# A nanobody against a DUF3802 protein, substitution by substitution

A tryptophan stood out on the helical face of the target, a DUF3802 domain-containing protein from Gammaproteobacteria, next to a run of acidic side chains. The binder designed for this site was a 124-residue nanobody. All structures and effects described here came from prediction, and none was measured.

Target: MRQTSVADTLREYLSLLELLDDAYWESGTMEHKDMLYDILSILNQEVAEINKLKRDDHHYPYEVMTEGMRRIVPRLERLDEQREAVILRTQTLTDFRDIVSSVMAILEAQLNP

Starting nanobody: QVKLEESGGGSVQTGGSLRLTCAASGRNTSRFDMGWFRQAPGKEREFVSGISGRDGSTGYADSVKGRFTISRDNAKNTVDLQMNSLKPEDTAIYYCAARYLFDLATDEDDYHYWGQGTQVTVSS

Predicted complex (target, then binder):
């Protein structure tokens, strides 16, 4: 099974960041904002580590770089379970399911080789 | 995806002024923390100035404080860097950068999107 490249992974992580940032701004409660902020923080740290790689190296297979990202799956699962309460706009909710599925597939490849 | 394009670079004599503009497409600059970085030949890229999308607060590197002013124009979806009292040491390629909102950052690795850069040359 083909591993996802660094470049493709970065694209998916930036898409998730954009969507969660939208959800954060739209969120109506501090509890939901805190949940989203925790996940956004973990993603930002991983993207910062990816950004330290040279652009010429982005075609190589991606490997998770930060401890936070290695432990992100339960947080993403909890957010997904609560998505209709946390994500208020219908278009954001639709995009969320597709993007989270893609990210979970990338992470499963890392955790269950 | 967000695209950033710098303009306004060029050559100027010491003491002169230039105004750089970063135009964004794909997302409003009010939804980003925006920064200007620069890289002189043989040196690492360094933070110059930034503006928060959340509250408009600004930051400056010590080397440019009092001479450079960052501002945002939401109607044009641009961020500008007004550079006054330019010195030969300001000669560099200037890059516009954006990150999703958090705290204004000075580390280039925290920025998610980058422009292609614009050359600024300050002659004696």
């Amino acid at each position: 099974m083909r591993q996802t490249s660094v470049a493709d992974t970065l694209r998916e992580y930036l898409s998730l960041l954009e969507l969660l940032d939208d959800a954060y701004w739209e969120s109506g409660t501090m509890e939901h904002k805190d949940m989203l902020y925790d996940i956004l923080s973990i993603l930002n740290q991983e993207v910062a580590e990816i950004n330290k790689l040279k652009r010429d190296d982005h075609h190589y297979p991606y490997e998770v770089m930060t401890e936070g990202m290695r432990r992100i799956v339960p947080r993403l699962e909890r957010l997904d379970e609560q998505r209709e309460a946390v994500i208020l706009r219908t278009q954001t909710l639709t995009d969320f399911r597709d993007i989270v599925s893609s990210v979970m597939a990338i992470l499963e490849a890392q955790l269950n080789p | 995806q967000v695209k950033l394009e710098e303009s306004g670079g060029g050559s100027v004599q010491t003491g002169g002024s230039l105004r750089l503009t970063c135009a964004a497409s794909g997302r409003n600059t009010s939804r980003f923390d925006m920064g200007w970085f620069r890289q002189a030949p043989g040196k690492e890229r360094e933070f110059v100035s930034g503006i928060s999308g959340r509250d408009g607060s600004t930051g400056y590197a010590d080397s440019v404080k009092g001479r450079f002013t960052i501002s945002r124009d939401n109607a044009k979806n641009t961020v500008d860097l007004q550079m006054n009292s330019l010195k030969p040491e300001d000669t560099a390629i200037y890059y516009c950068a954006a990150r999703y909102l958090f705290d204004l950052a000075t580390d280039e690795d925290d920025y998610h999107y980058w422009g292609q850069g614009t050359q600024v040359t300050v002659s004696s």

Numbering runs sequentially along each chain, without an antibody scheme. At the start, the nanobody's CDR1 arginines faced the target's Glu18, Asp21, Asp22 and Trp25, while CDR3 stretched from the target's Tyr37 to Leu14 and Lys52. Each trial changed the parent, meaning the best nanobody so far.

## Trial 1: F102P

Phe102, in CDR3, rested against the target's Tyr37 and Leu40. With proline there, predicted affinity increased, and this became the parent. Pro102 kept the Tyr37 contact. The binder's Leu101 gained a backbone hydrogen bond to the target's Asn44, while its Arg31 lost a salt bridge to Asp21. Proline restricts the backbone and may have held the loop in a shape suited to that new bond.

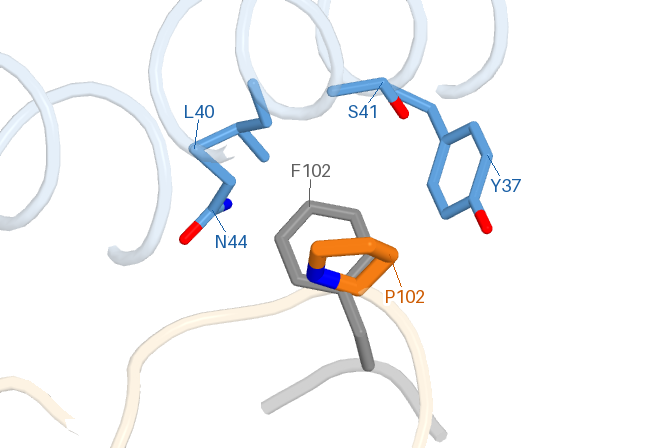
F102P beside the target's Tyr37, Leu40 and Asn44, with the old side chain gray, the new one orange and target residues blue. Throughout, dashed lines are the polar contacts of just the one model drawn; the text follows the consensus of the predictions, so the two can differ.

## Trial 2: L101A, D103N, D110S

In CDR3, Leu101 lay against the target's Tyr24 and Trp25, its backbone hydrogen-bonded to Asp21 and Asn44. Asp103 and Asp110 only grazed the target's Tyr37 and Ala48, respectively. The variant ranked worse and was dropped. Positions 103 and 110 stayed marginal, but Ala101 lost both the packing and the hydrogen bonds, a plausible cause. Among other shifts, the binder's Arg27 let go of the target's Asp21.

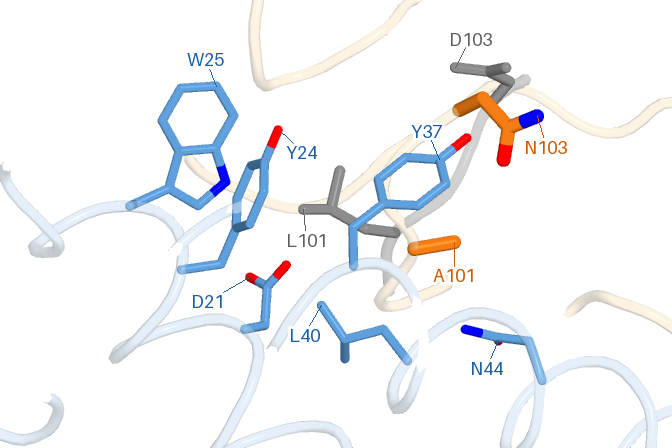
L101A and D103N near the target's Tyr24, Trp25, Tyr37 and Asn44.

## Trial 3: L101M, D103G, H112Y

Alongside Leu101 and Asp103, this trial changed CDR3's His112, which touched the target's Leu14 and hydrogen-bonded to Asn44. Predicted affinity decreased, so the parent stayed. Met101 shifted to the target's Tyr37 and Leu40, Gly103 had no lasting contact, and Tyr112 added Leu17 and Val47. The binder's Arg27 again lost Asp21, which may have offset the extra packing.

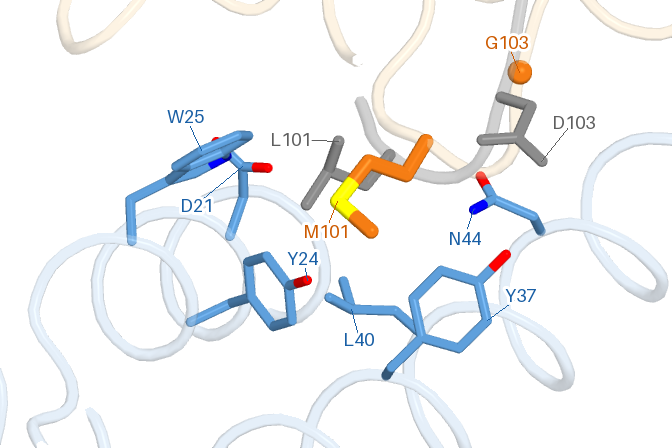
L101M and D103G near the target's Trp25, Tyr37 and Leu40.

## Trial 4: S30R, Y100F, D103L

CDR1's Ser30 and CDR3's Asp103 brushed the target's Trp25 and Tyr37, respectively, while CDR3's Tyr100 lay across Leu17, Glu18 and Asp21. The calculation strongly disfavored the variant, which was discarded without a reliable binding pose. Removing Tyr100's hydroxyl beside acidic residues may have mattered, but the substitutions could not be separated.

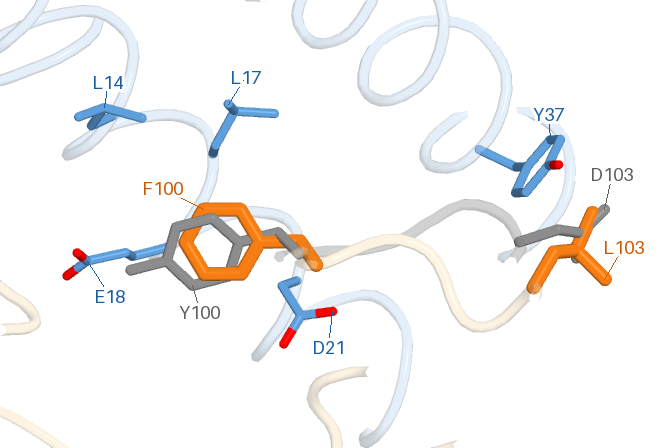
Y100F and D103L with the target's Leu17, Glu18, Asp21 and Tyr37.

## Trial 5: H112Y

Here His112, the partner of the target's Leu14 and Asn44, was replaced alone. The substitution was predicted to be harmful and was not kept. Tyr112 retained both partners and added Leu17 and Val47. In CDR1, however, Arg27 lost the target's Asp21 as Asn28 gained a hydrogen bond to Asp22. A locally better fit may have come at a cost elsewhere.

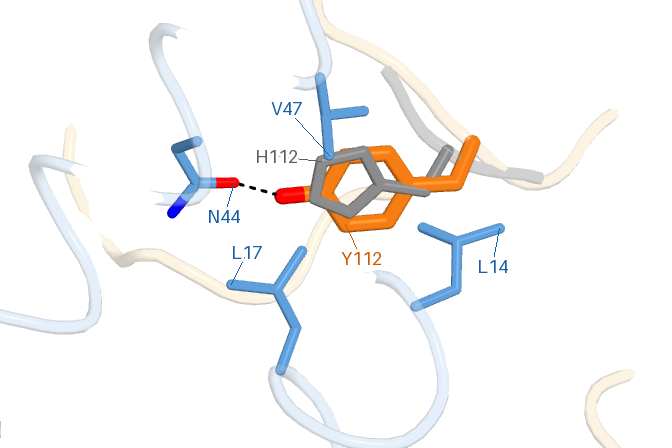
H112Y among the target's Leu14, Leu17, Asn44 and Val47.

## Trial 6: L101Y

Tyrosine replaced the leucine that leaned on the target's Tyr24 and Trp25. Predicted affinity decreased sharply, and the parent was retained. The model could not place the nanobody with confidence. A rigid ring may have been too bulky among the target's own aromatics.

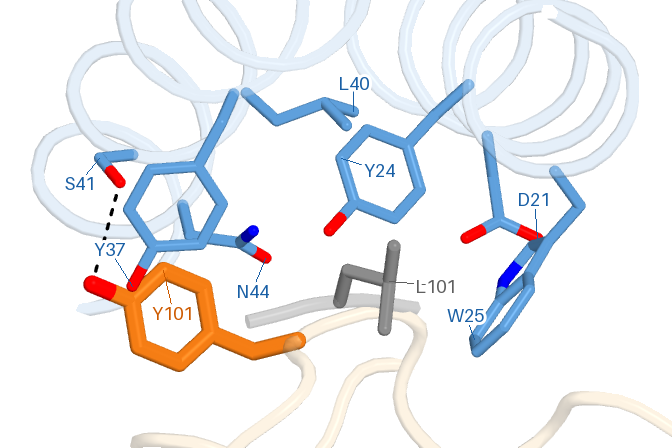
L101Y near the target's Tyr24, Trp25, Tyr37 and Leu40.

## Trial 7: R31L, L101F, D103H

CDR1's Arg31 formed salt bridges with the target's Asp22 and Glu26 and lay against Trp25. It changed together with Leu101, also beside Trp25, and Asp103, at the edge of Tyr37. This design ranked far worse and was set aside, its pose uncertain. Either the lost positive charge or another ring at 101 could have been responsible.

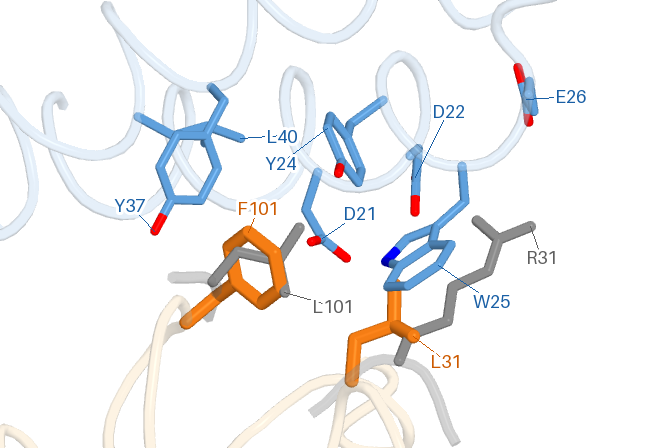
L101F and R31L around the target's Asp22, Trp25 and Glu26.

## Trial 8: Y100N, D103G, H112Y

The outgoing residues were Tyr100, on the target's Leu17, Glu18 and Asp21; Asp103, skimming Tyr37; and His112, on Leu14 and Asn44. The set was predicted to be very harmful and went no further. No dependable pose emerged. Asparagine could hardly have covered the surface that Tyr100 did, though that was only one possible cause.

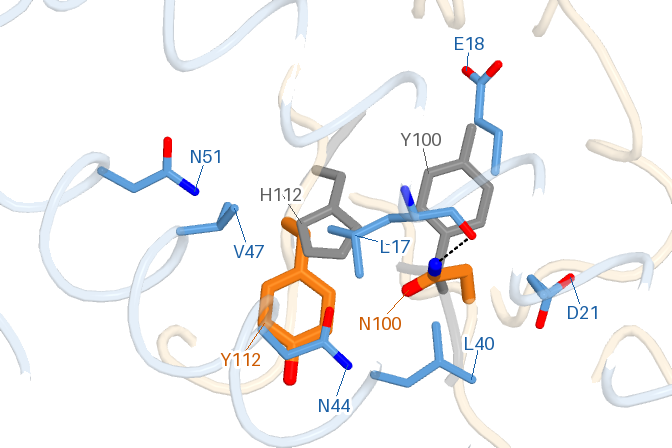
Y100N and H112Y with the target's Leu17, Glu18, Asp21 and Asn44.

## Trial 9: R27H

Arg27, in CDR1, made salt bridges to the target's Glu18, Asp21 and Asp22. Histidine was disfavored by the calculation, so arginine stayed. His27 touched Glu18 and hydrogen-bonded to Asp22, as did the binder's Asn28, but position 27 no longer made salt bridges. A shorter, mostly neutral side chain was probably a poorer match for clustered carboxylates.

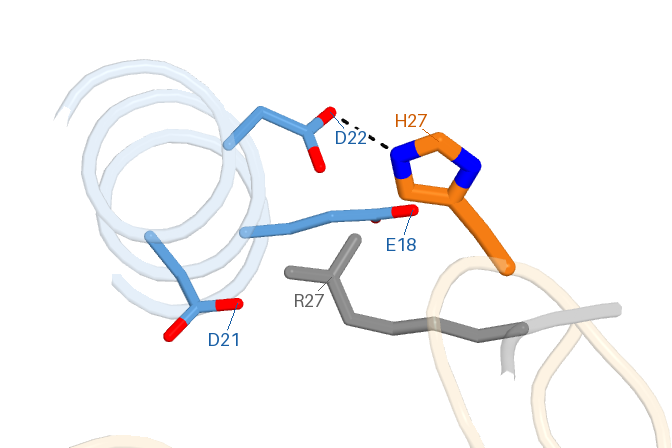
R27H facing the target's Glu18, Asp21 and Asp22.

## Trial 10: Y100L, L101M, Y113M

In CDR3, Tyr100 covered the target's Leu17, Glu18 and Asp21, Leu101 met Tyr24 and Trp25, and Tyr113 just reached Leu14. Predicted affinity fell steeply, and the parent stood. With no trustworthy pose, the cause was unclear, although the loss of Tyr100 was shared with trials 4 and 8.

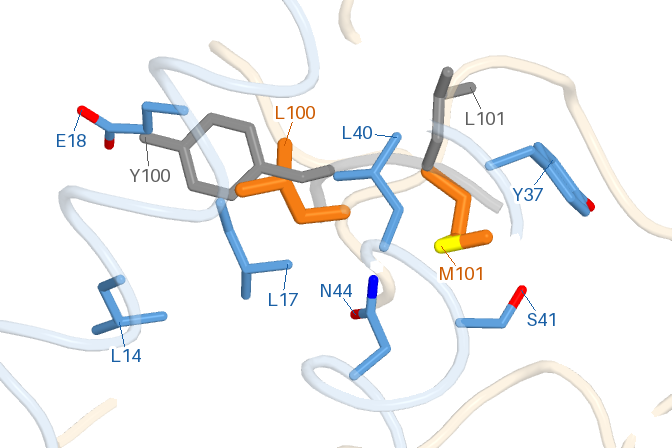
Y100L and L101M near the target's Leu17, Glu18, Tyr37 and Leu40.

## Trial 11: R27I, Y100R, Y111H

Arg27 and Tyr100 both engaged the target's acidic patch, while CDR3's Tyr111 lightly touched Asn51. The variant ranked far worse and was rejected. Its position on the target was unresolved. A new arginine at 100 apparently could not make up for losing the charge at 27 and both tyrosines.

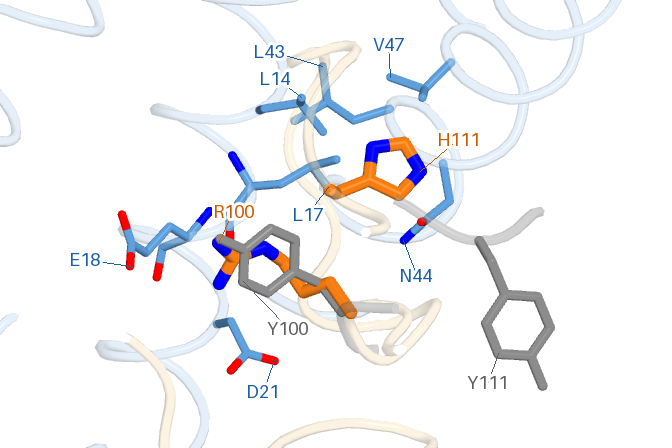
Y100R and Y111H, laid onto the parent's pose, with the target's Leu17, Glu18, Asp21 and Asn44.

## Trial 12: H112F

Phenylalanine took the place of the histidine that touched the target's Leu14 and hydrogen-bonded to Asn44. The calculation strongly disfavored it, leaving the parent unchanged, and gave no credible pose. Histidine and tyrosine could both bond to Asn44, whereas phenylalanine's side chain could not, which suggested that this position needed a polar group.

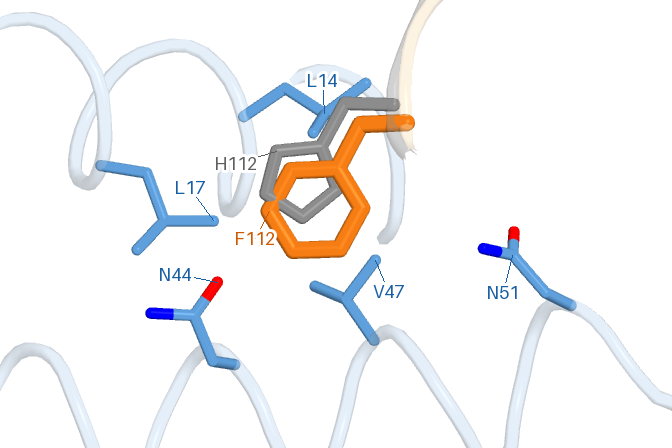
H112F among the target's Leu14, Leu17, Asn44 and Val47.

## Trial 13: N28R, L101M, H112Y

CDR1's Asn28 had no persistent target contact, Leu101 sat on the target's Tyr24 and Trp25, and His112 met Leu14 and Asn44. Together the substitutions were predicted to be helpful, and all were carried forward.

Met101 and Tyr112 made the same contacts as in trial 3, but this time the binder kept Asp103, and its Arg27 held on to the target's Asp21. Arg28 found no stable partner. It may have added long-range attraction to the acidic patch, or removed the Asn28 bond to Asp22 that had accompanied Arg27's slippage. No substitution could be credited alone.

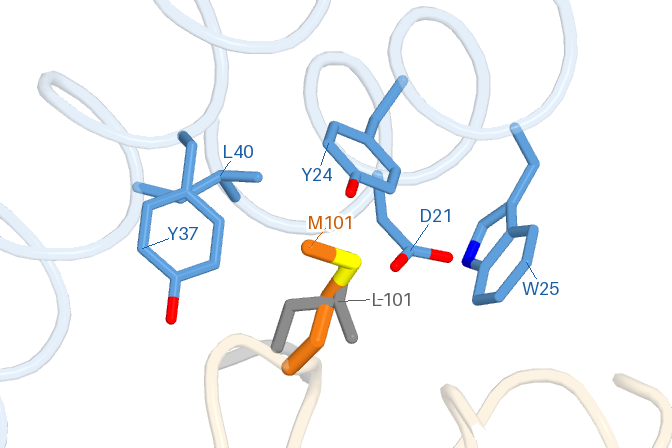
L101M amid the target's Tyr24, Trp25, Tyr37 and Leu40.

## Trial 14: R27P, R99Y, Y111L

Arg27 paired with the target's acidic cluster. In CDR3, Arg99 hydrogen-bonded to the target's Asn44, and Tyr111's backbone to Asn51. Predicted affinity decreased greatly, so the trial 13 design remained the parent. No convincing pose was found. Removing two arginines opposite an acidic surface was a likely contributor.

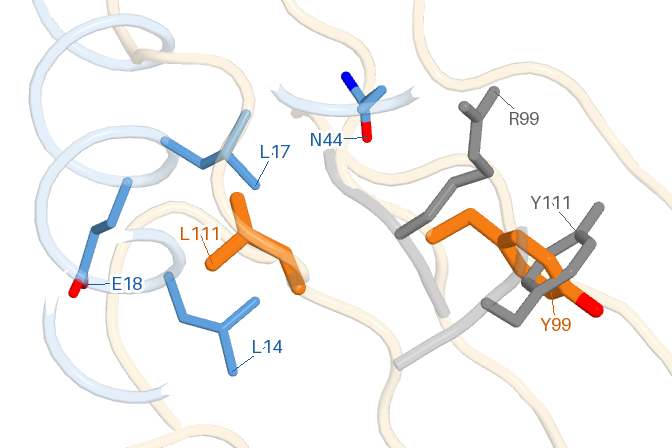
R99Y and Y111L, laid onto the parent's pose, with the target's Leu14, Leu17, Glu18 and Asn44.

## Trial 15: F32L, D109V, Y113M

CDR1's Phe32 had no consistent target contact. CDR3's Asp109 lay against the target's Lys52 with a backbone hydrogen bond to Asn51, and Tyr113 grazed Leu14. The design ranked far better and became the parent.

Val109 kept those contacts and also nestled against Asn51, perhaps suiting the spot because Asp109 had made no salt bridge to Lys52. Neither Leu32 nor Met113 held a target contact, and CDR2's Arg54 moved from the target's Trp25 to Tyr37. These modest changes did not explain so large a gain.

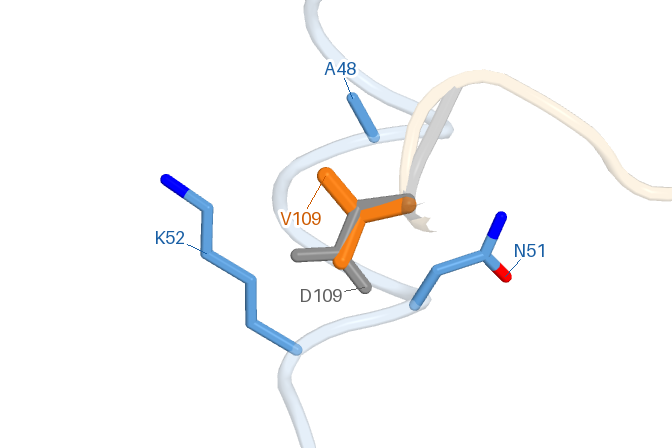
D109V beside the target's Ala48, Asn51 and Lys52.

## Trial 16: V109I

Val109 fitted against the target's Asn51 and Lys52. Adding one carbon was predicted to be harmful, and valine was kept. Ile109 preserved the backbone hydrogen bond and the Lys52 contact but traded packing against Asn51 for Ala48. The longer branch probably fitted this spot less well.

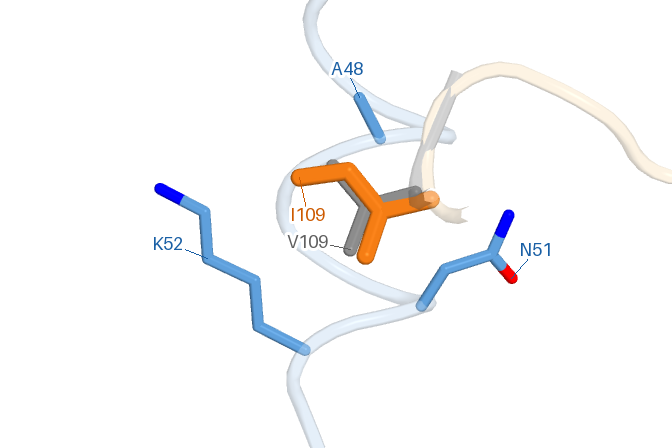
V109I beside the target's Ala48, Asn51 and Lys52.

## Trial 17: R31Y, Y100I, D103Y

In this parent, Arg31 engaged the target's Asp21, Asp22 and Trp25. Tyr100 added hydrogen bonds with Glu18 and, through its backbone, Asn44 to its usual packing, and Asp103 hydrogen-bonded to Tyr37. The replacements were heavily disfavored and were abandoned. The pose became uncertain, plausibly because several polar interactions were removed at once.

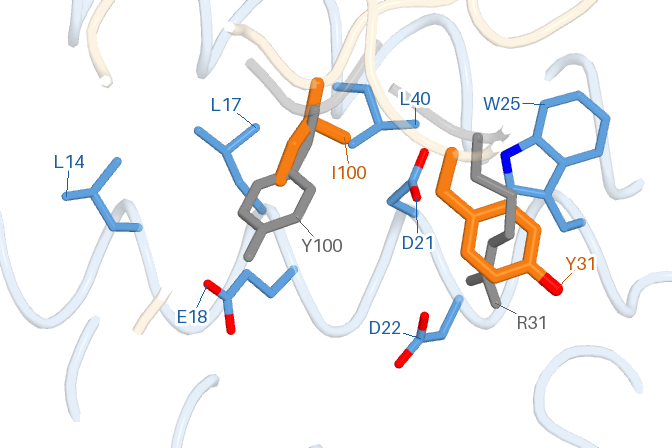
Y100I and R31Y with the target's Leu17, Glu18, Asp21, Asp22 and Trp25.

## Trial 18: M113Y

Met113, which had no regular target contact, was returned to the original tyrosine. Predicted affinity decreased by a large margin, so methionine stayed. Tyr113 merely brushed the target's Leu14. This reversal showed that position 113 mattered in the calculation, though the contacts did not say why. An effect on CDR3's shape was one possibility.

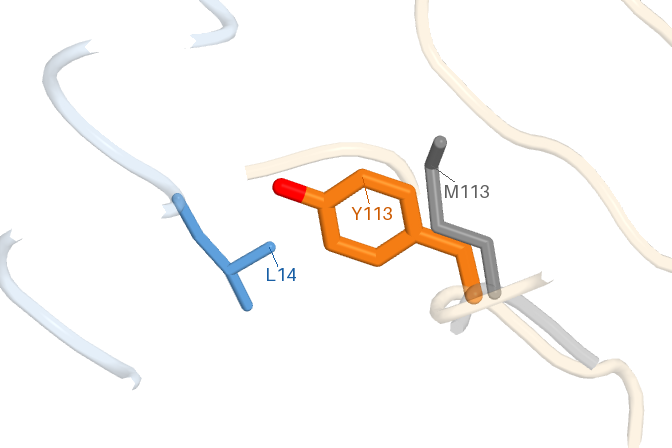
M113Y near the target's Leu14.

## Trial 19: R54T, R99S, Y111S

CDR2's Arg54 rested on the target's Tyr37, Arg99 was in slight contact with Asn44, and Tyr111's backbone bonded to Asn51. The variant ranked far worse and was not adopted. It could not be positioned reliably. Lost positive charge or weaker support for the loops could each have contributed.

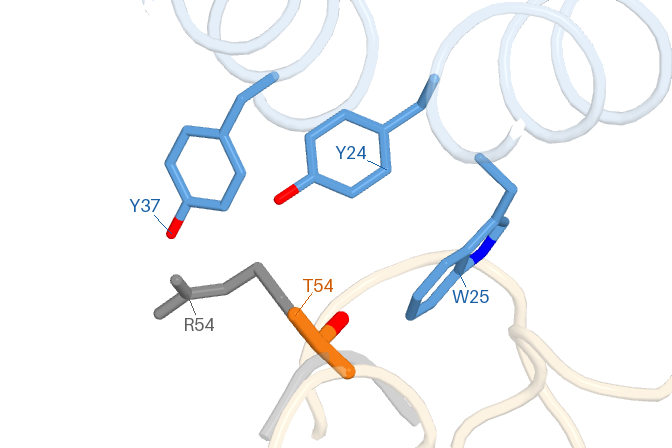
R54T, laid onto the parent's pose, near the target's Tyr24, Trp25 and Tyr37.

## What this target wants from a binder

The best design came from trial 15 and carried N28R, F32L, L101M, F102P, D109V, H112Y and Y113M. It ranked far better than the start, with a confidently predicted interface.

Final nanobody: QVKLEESGGGSVQTGGSLRLTCAASGRRTSRLDMGWFRQAPGKEREFVSGISGRDGSTGYADSVKGRFTISRDNAKNTVDLQMNSLKPEDTAIYYCAARYMPDLATDEVDYYMWGQGTQVTVSS

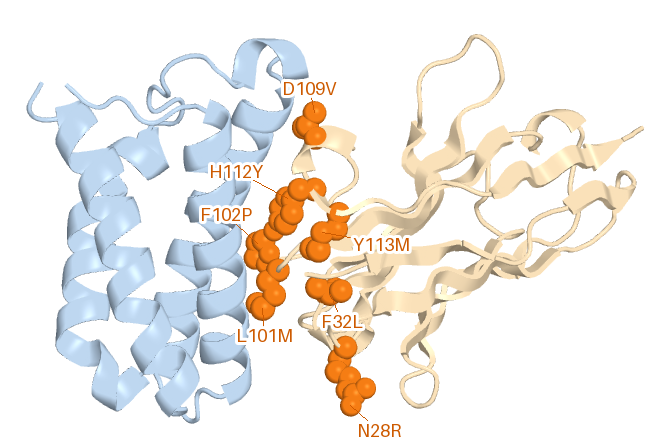
The final complex, with the target pale blue, the binder pale orange and side chains that differ from the start as orange spheres.

The predictions favored long, positive side chains opposite the target's Glu18, Asp21 and Asp22, supplied by the binder's Arg27 and Arg31. They also favored Tyr100 lying over the target's Leu17, Glu18 and Asp21. Every variant lacking that tyrosine ranked far worse, although it was never changed alone.

In the middle of the site, the preferred design had a flexible, nonaromatic Met101 among the target's Tyr24, Trp25, Tyr37 and Leu40, followed by a rigid Pro102, with Asp103 and Arg54 against Tyr37. The target's Asn44 took hydrogen bonds from the binder's backbone at 100 and 101 and from Tyr112. That tyrosine also covered Leu14, Leu17 and Val47, but was favored only in combination with N28R and L101M. At the far end, compact Val109 suited the target's Asn51 and Lys52, and the backbone at 109 and 111 bonded to Asn51.

The predictions argued against removing the arginines at 27 and 31, and against aromatic rings at 101, phenylalanine at 112, isoleucine at 109 and a return to tyrosine at 113. That last position showed that a residue could matter greatly to predicted affinity while making almost no contact with the target.